User: How does a binder grip a surface where greasy side chains sit among polar and charged ones? The site is a patch of helices and loops on holo-ACP synthase from a Chloroflexota bacterium, and the binder is a nanobody.

Target sequence, possibly one domain of the protein: MPQPSGWGAGNTRQTKSPVTQHMDRLEVRTGIDLVRLAEFQHSLQDGGEALLRRLFHPSEVQGASVERLAGIFAAKEAAYKALSLPKGDWHVIEIRYTPDGKPSLAFGPEYDASRVVSCDLSISHHGEYVVASVVALLRA

Starting nanobody: QVQLQESGGGLVQPGGSLRLSCAASGSISDIVLTGWYRQPPGKQREWVATIFNDGFTTYADSVKGRFAISRDNAKNTVYLQMNDLKPEDTAVYYCNAVGYNSKSWGQGTQVTVSS

In silico complex, binder last:
């Protein structure tokens, strides 16, 4: 017997094929980066405006301490590793902060984030170092 | 844009002191670092000291222990206190501010250390 109410199924659930194959698999990817503050500070001194523009969006620099900028840089490196982004494109990722100071990761329009189920990051600093970690859950 | 105005240069005897000022105006909110550079007669401009927007400071080896860079946020002014001055410190001193949208230089101020 046909389903009594199968018409008009405009929902987005697409599980008609065998769902155990590659299309249903989830991948966990991670990236981590450690930045020595003194080295980052020396890089900013040497690279100046050109380096700031290469590494950051205007929103990331406005009002940010150098320690925060180092954290944003570490977060981008960690995201780069987790998501296998092309080297040298630092603007594909924007790091934003909530009012509570929690960092979050936003993707630019040139990155196809359709496979990204979830992505989160953490940034920590202690003494001479800043570390960032990114965890992403992707559909295969 | 950021405009920078140096002041405080002059003629001083060896062992003396001077305080240079770099006053910033314009779009100052995006400045990440401010530095002092100097150009001795007949030589290339060389770095002296830097202060970052979080207060961290760095110095060239030749001035470490004699010069101190500082900032007064209320006046938007960066200072270079120069102590125990030597003839080798004779130069035109420039300040430089670096932010996202601009790299700005002041006009320079002459420091001459001689008897």
């Amino acid at each position: 017997m046909p389903q009594p109410s199968g018409w008009g199924a405009g929902n987005t659930r697409q599980t008609k094929s065998p769902v155990t194959q590659h299309m249903d698999r989830l991948e966990v990817r991670t990236g981590i980066d450690l930045v020595r503050l003194a080295e980052f500070q020396h890089s900013l001194q040497d690279g100046g405006e050109a380096l700031l523009r290469r590494l950051f969006h205007p929103s990331e620099v406005q009002g940010a301490s150098v320690e925060r900028l180092a954290g944003i840089f570490a977060a981008k490196e960690a995201a780069y590793k987790a998501l296998s982004l092309p080297k040298g494109d630092w603007h594909v990722i924007e790091i934003r902060y909530t009012p509570d100071g929690k960092p979050s990761l936003a993707f630019g329009p040139e990155y196809d984030a359709s496979r990204v189920v979830s992505c989160d990051l953490s940034i920590s600093h202690h003494g001479e170092y800043v570390v960032a970690s990114v965890v992403a859950l992707l559909r295969a | 844009q950021v405009q920078l105005q140096e002041s405080g240069g002059g003629l001083v005897q060896p062992g003396g002191s001077l305080r240079l000022s770099c006053a910033a105006s314009g779009s100052i909110s995006d400045i990440v670092l401010t530095g002092w550079y100097r150009q001795p007669p007949g030589k290339q401009r060389e770095w002296v000291a830097t202060i970052f927007n979080d207060g961290f400071t760095t110095y060239a080896d030749s001035v470490k222990g004699r010069f101190a860079i500082s900032r007064d946020n209320a006046k938007n002014t960066v200072y270079l206190q120069m102590n125990d001055l030597k003839p080798e410190d004779t130069a035109v001193y420039y300040c430089n501010a670096v932010g996202y949208n601009s790299k700005s230089w002041g006009q320079g101020t002459q420091v001459t250390v001689s008897s």

Reply: It has to cover the nonpolar parts while finding partners for the polar groups it buries. All structures and binding outcomes here are computed, not measured. Numbering runs sequentially along each chain, with no antibody scheme.

User: The first trial is p.Asp54Glu in CDR2, where the binder's Asp54 grazes target Gln41, Ser65, Val66 and Glu67. Does predicted binding improve?

Reply: No, it is on a par with the start, which remains the current lead. Glu54 rests on target Ser65 and Val66 and hydrogen-bonds to the Val66 backbone. The longer side chain reaches further, but its contacts may only repay the cost of immobilizing it.

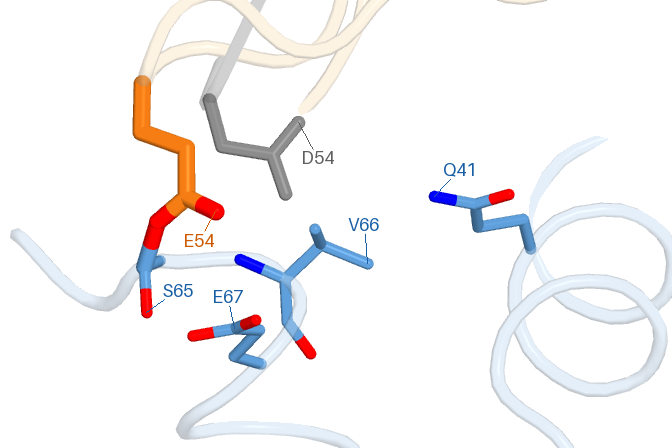
The p.Asp54Glu swap beside target Gln41, Ser65, Val66 and Glu67, with the old side chain gray, the new one orange and target residues blue. Only one of the repeated predictions is pictured each time, with dashes for its possible hydrogen bonds; the description keeps to bonds found in a majority of the models.

User: Binder Asn53 hydrogen-bonds to the backbone of target Ala64 and Val66. In the model, does p.Asn53Asp tighten or loosen the complex?

Reply: It loosens the modelled complex greatly, leaving no reliable placement for the nanobody. Aspartate has nearly the same shape but cannot donate a side-chain hydrogen bond, so it probably presents a negative charge to backbone oxygens that need a donor.

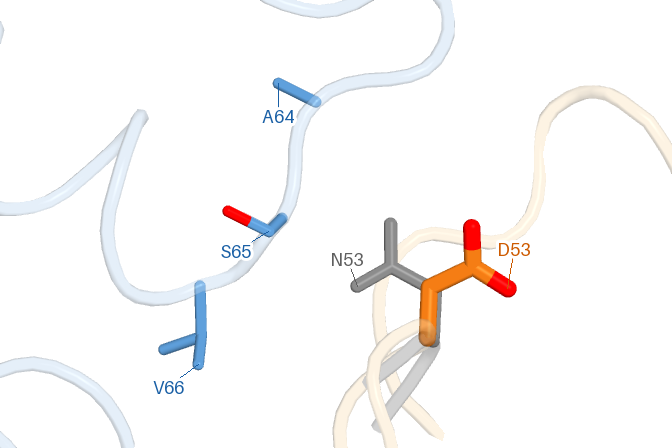
The p.Asn53Asp swap with target Ala64, Ser65 and Val66.

User: In CDR3, Tyr100 lies against target Leu52, Arg53, Phe56, His57, Pro58 and Val61. It hydrogen-bonds to the Phe56 backbone, and its own backbone bonds to Arg53. Does predicted binding rise after p.Tyr100Thr?

Reply: No, it falls sharply, and the model cannot settle on a bound arrangement. Threonine keeps a hydroxyl but is presumably too short to fill the space or reach the target backbone as tyrosine does.

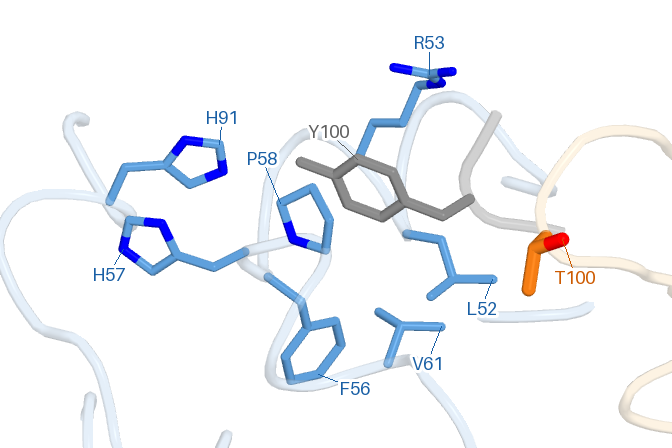
The p.Tyr100Thr swap among target Leu52, Arg53, Phe56, His57, Pro58 and Val61.

User: Next door, the binder's Asn101 hydrogen-bonds to target Arg53. Is p.Asn101Thr predicted to bind better than the current lead?

Reply: No, predicted binding is comparable, so the swap is dropped. Thr101 only brushes Arg53, while binder Leu33 picks up target Gln45 and binder Asp54 bonds to target Gln41. The lost bond may be worth little, or those gains may offset it.

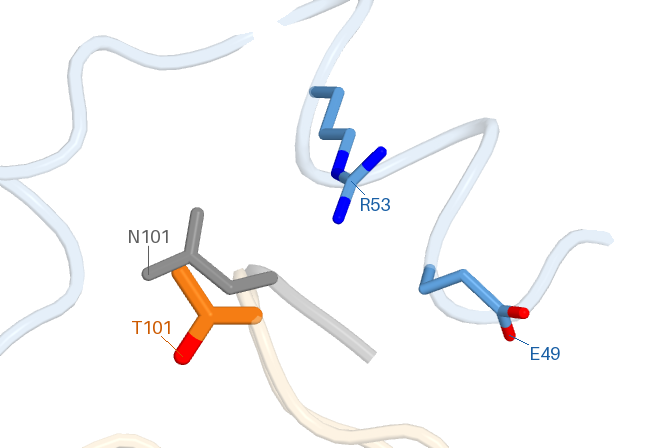
The p.Asn101Thr swap near target Glu49 and Arg53.

User: In CDR1, Leu33 sits against target Leu44. Does p.Leu33Lys make the modelled complex tighter or looser?

Reply: Much looser, with no trustworthy docked structure in the prediction. Lysine likely brings a charge into a nonpolar contact, where shedding its water is expensive.

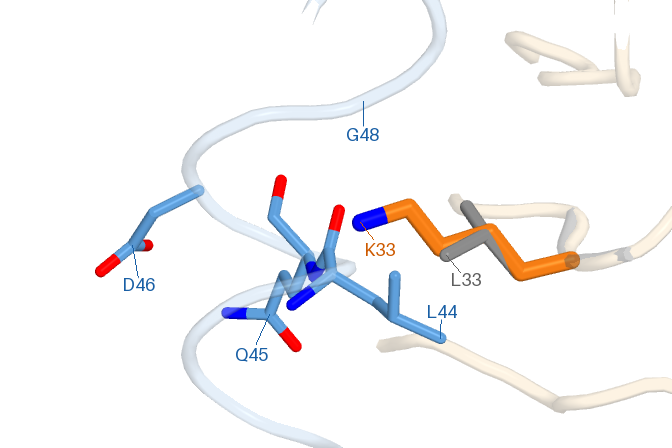
The p.Leu33Lys variant laid onto the earlier design's pose, with target Leu44, Gln45, Asp46 and Gly48.

User: Binder Thr58, in CDR2, hardly reaches target His42 and Gln45. Does computed binding rise after p.Thr58Ile?

Reply: Yes, it rises, and this variant becomes the current lead. Ile58 packs against both residues. Isoleucine keeps threonine's branching but is larger and lacks the hydroxyl, which probably lets it cover the histidine ring and the glutamine's carbon chain. Polar residues offer packing surfaces too.

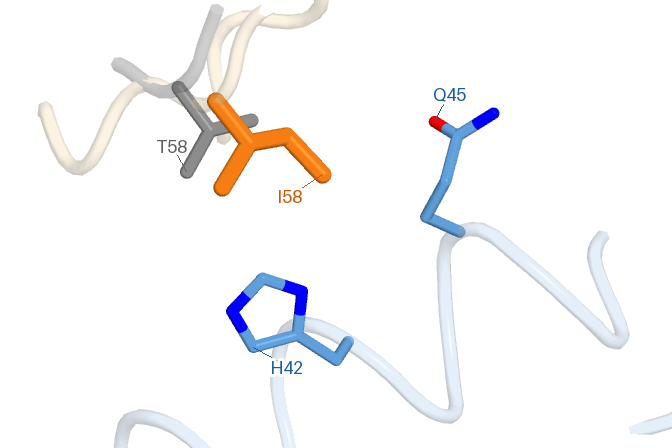
The p.Thr58Ile swap with target His42 and Gln45.

User: Back at the binder's Leu33, which touches target Leu44, does p.Leu33Phe improve predicted binding over the current lead?

Reply: Yes, predicted binding improves, and Phe33 is carried forward with Ile58. The ring contacts target Gln45 as well as Leu44, and the binder's framework Trp47 now meets target His42. Together with the lysine result, this suggests a spot that suits nonpolar groups and has room for more than leucine.

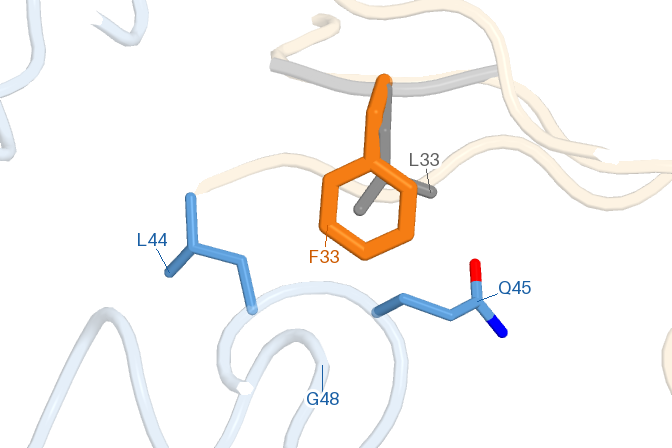
The p.Leu33Phe swap with target Leu44, Gln45 and Gly48.

User: This trial pairs p.Asp54Gly with p.Phe56Ser. In the current lead, Asp54 hydrogen-bonds to the backbone of target Glu67, and the binder's Phe56 leans on target Gln41. Does the modelled complex tighten or loosen?

Reply: It tightens in the model, and both swaps join the current lead. Gly54 just skims target Ser65, while Ser56 hydrogen-bonds to Gln41. Binder Asn53 trades its side-chain bond to target Val66 for a backbone-to-backbone one. Glycine may let the loop settle differently, and serine may suit the glutamine's amide, but neither swap can be credited alone.

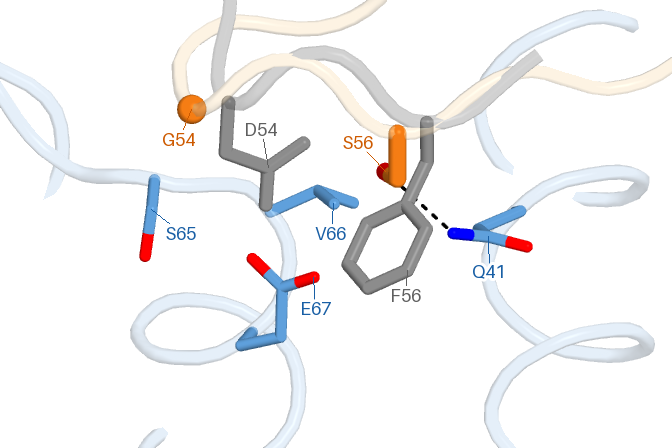
The p.Asp54Gly and p.Phe56Ser swaps with target Gln41, Ser65, Val66 and Glu67.

User: Binder Phe52 nestles against target Gln41, Leu44 and Val66. Does predicted binding go up after p.Phe52His?

Reply: No, it drops steeply. His52 keeps Gln41 and Val66 but loses Leu44. The binder also loses the Asn53 backbone bond to Val66, the Ser56 bond to Gln41 and the Ile58 contact with Gln45. A smaller, more polar ring seems to seat poorly here and unsettle the rest of CDR2.

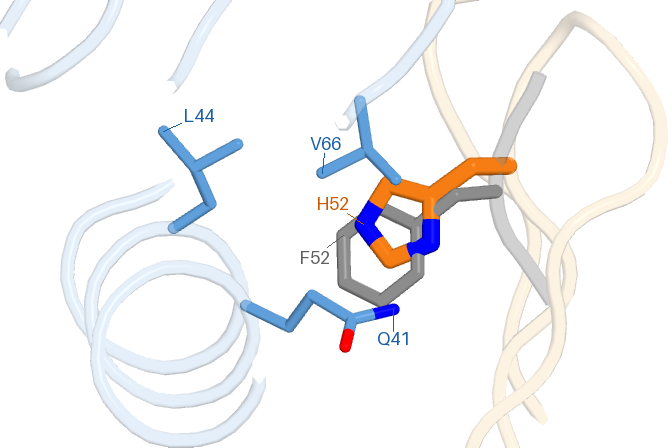
The p.Phe52His swap with target Gln41, Leu44 and Val66.

User: Consider p.Val32Ala with p.Ser102Gly. Binder Val32 packs against target Leu52, and Ser102 has only a glancing contact with target Glu49. Is the pair predicted to bind better than the current lead?

Reply: No, predicted binding is about equal, and neither is kept. Ala32 only grazes target Leu52 and Val61, and Gly102 stays marginal to Glu49. Binder Ser29 gains a bond from its backbone to target Gln62, while Ser56 switches from target Gln41 to Glu67. These shifts may balance the lost packing, though the effects of the two swaps cannot be separated.

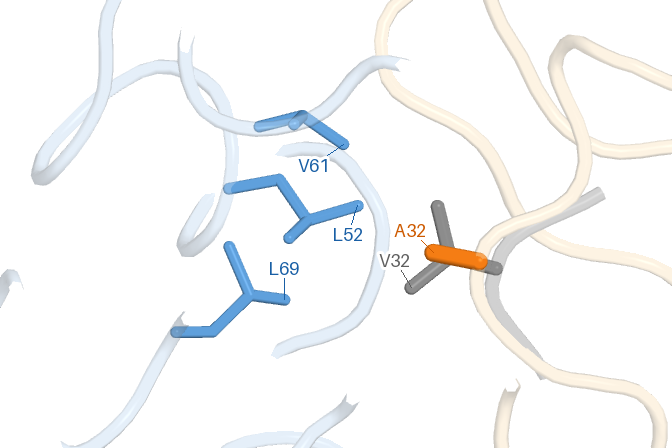
The p.Val32Ala swap with target Leu52, Val61 and Leu69.

User: The binder's Tyr59 scarcely meets target His42. Does p.Tyr59Phe tighten or loosen the modelled complex?

Reply: Neither; predicted binding is essentially unchanged, and the current lead stands. Phe59 is just as peripheral to His42, so the hydroxyl apparently contributes little.

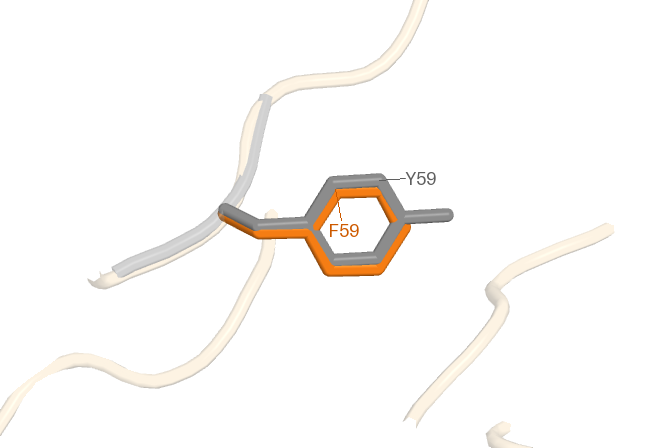
The p.Tyr59Phe swap, with no target residue close enough to be drawn.

User: Now p.Phe33Asn comes with p.Ser56Gly. Binder Phe33 covers target Leu44, Gln45 and Gly48, and Ser56 hydrogen-bonds to target Gln41. Does computed binding rise?

Reply: No, it falls a long way, and no dependable complex emerges. Asparagine replaces a broad nonpolar face with a small amide, and glycine removes the bonding hydroxyl. Trouble at position 33 would fit the earlier swaps there, but either change or both could be responsible.

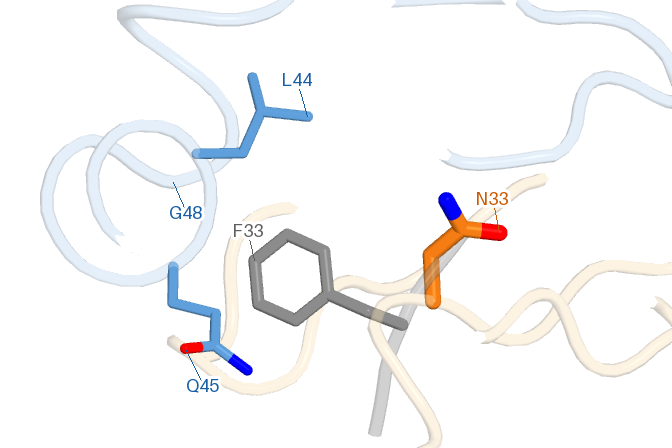
The p.Phe33Asn swap with target Leu44, Gln45 and Gly48.

User: In the current lead, Lys103 makes only faint contact with target Glu49. Does p.Lys103Asn improve predicted binding?

Reply: No, it is predicted to be much the same, so lysine stays. Asn103 is equally marginal to Glu49. Opposite charges nearby need not form a useful salt bridge, and this pair probably interacts mostly with water.

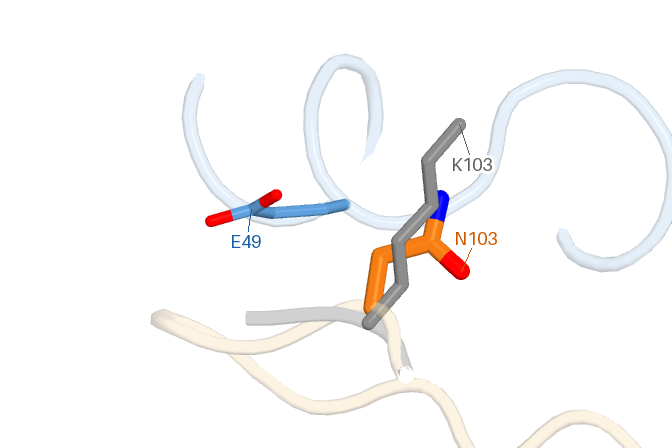
The p.Lys103Asn swap near target Glu49.

User: Binder Thr50 hydrogen-bonds to target Gln45. In the model, does p.Thr50Tyr tighten or loosen the complex?

Reply: It loosens the modelled complex, and the swap is rejected. Tyr50 presses against Gln45 without the hydrogen bond, and binder Trp47 loses its own bond to that glutamine. The bulky ring likely disrupts a polar arrangement that a short hydroxyl side chain fits.

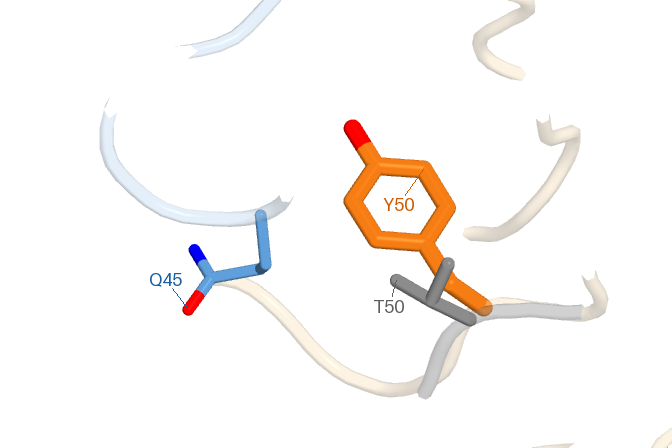
The p.Thr50Tyr swap with target Gln45.

User: Returning to binder Tyr59 and its slight contact with target His42, does predicted binding rise after p.Tyr59Gln?

Reply: No, it stays flat, and tyrosine is retained. Gln59 has no consistent contact with the target. Since phenylalanine is tolerated too, this position appears to lie outside the working interface.

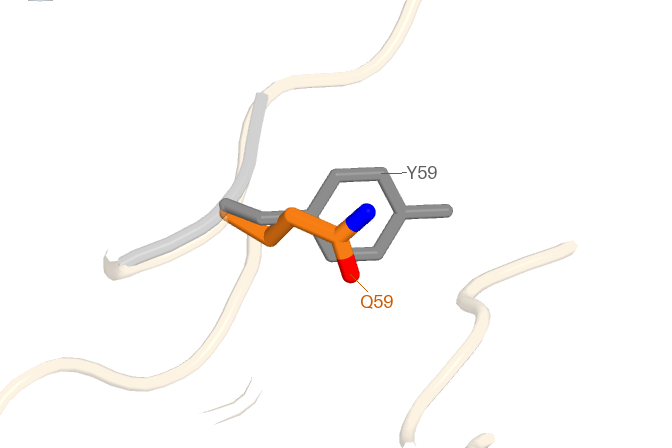
The p.Tyr59Gln swap, with no target residue near enough to show.

User: What about p.Phe52Val, at the binder ring that contacts target Gln41, Leu44 and Val66? Is predicted binding better than the current lead's?

Reply: No, it declines severely, and the model finds no convincing way to dock the variant. Valine is nonpolar but probably too short to span those residues. With the histidine result, this suggests that the position needs both size and nonpolar character.

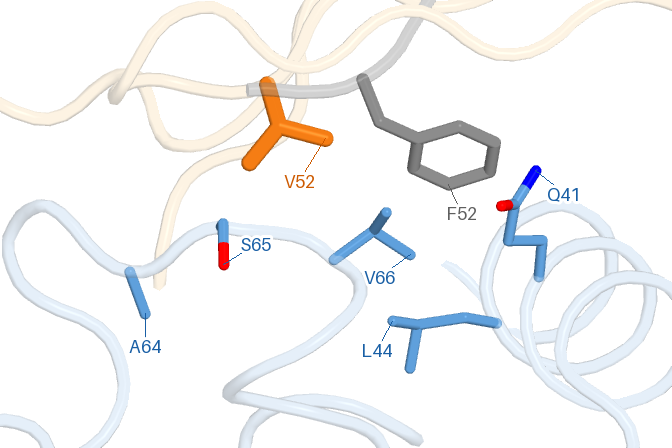
The p.Phe52Val swap with target Gln41, Leu44 and Val66.

User: Which design is best overall?

Reply: The one carrying p.Leu33Phe, p.Asp54Gly, p.Phe56Ser and p.Thr58Ile. It is predicted to bind far better than the start, and its interface is modelled with confidence.

Final nanobody: QVQLQESGGGLVQPGGSLRLSCAASGSISDIVFTGWYRQPPGKQREWVATIFNGGSTIYADSVKGRFAISRDNAKNTVYLQMNDLKPEDTAVYYCNAVGYNSKSWGQGTQVTVSS

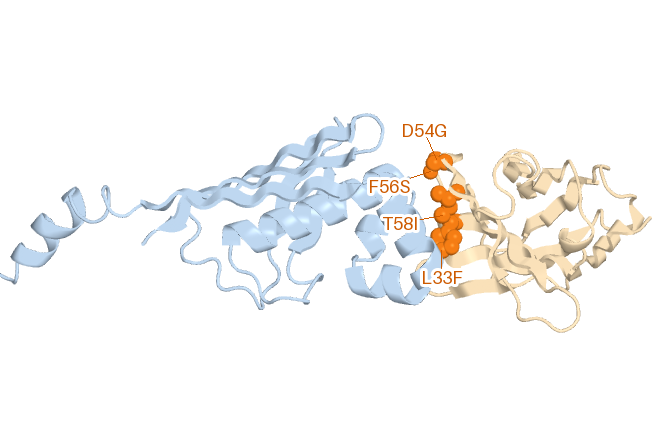
The whole final complex, with the target pale blue, the binder pale orange and side chains that differ from the start as orange spheres.

User: So what does this target want from a binder?

Reply: The predictions favor large rings at three binder positions: Phe33 over target Leu44, Gln45 and Gly48; Phe52 across target Gln41, Leu44 and Val66; and Tyr100 against the target's Leu52 to Val61 stretch. Binder Ile58 adds useful nonpolar cover over target Gln41, His42 and Gln45.

Around these, they favor compact, neutral polar residues. Binder Thr50 bonds to target Gln45 alongside framework Tyr37 and Trp47, and binder Asn53 lies against the target backbone at Val66. Gly54 and Ser56 are favored as a pair. Binder positions 59, 101 and 103 tolerate the swaps tried without predicted gain, as do 32 and 102 together.

The predictions argue against lysine at binder position 33, a negative charge at 53, a bulky ring at 50, and shrinking the rings at 52 or 100.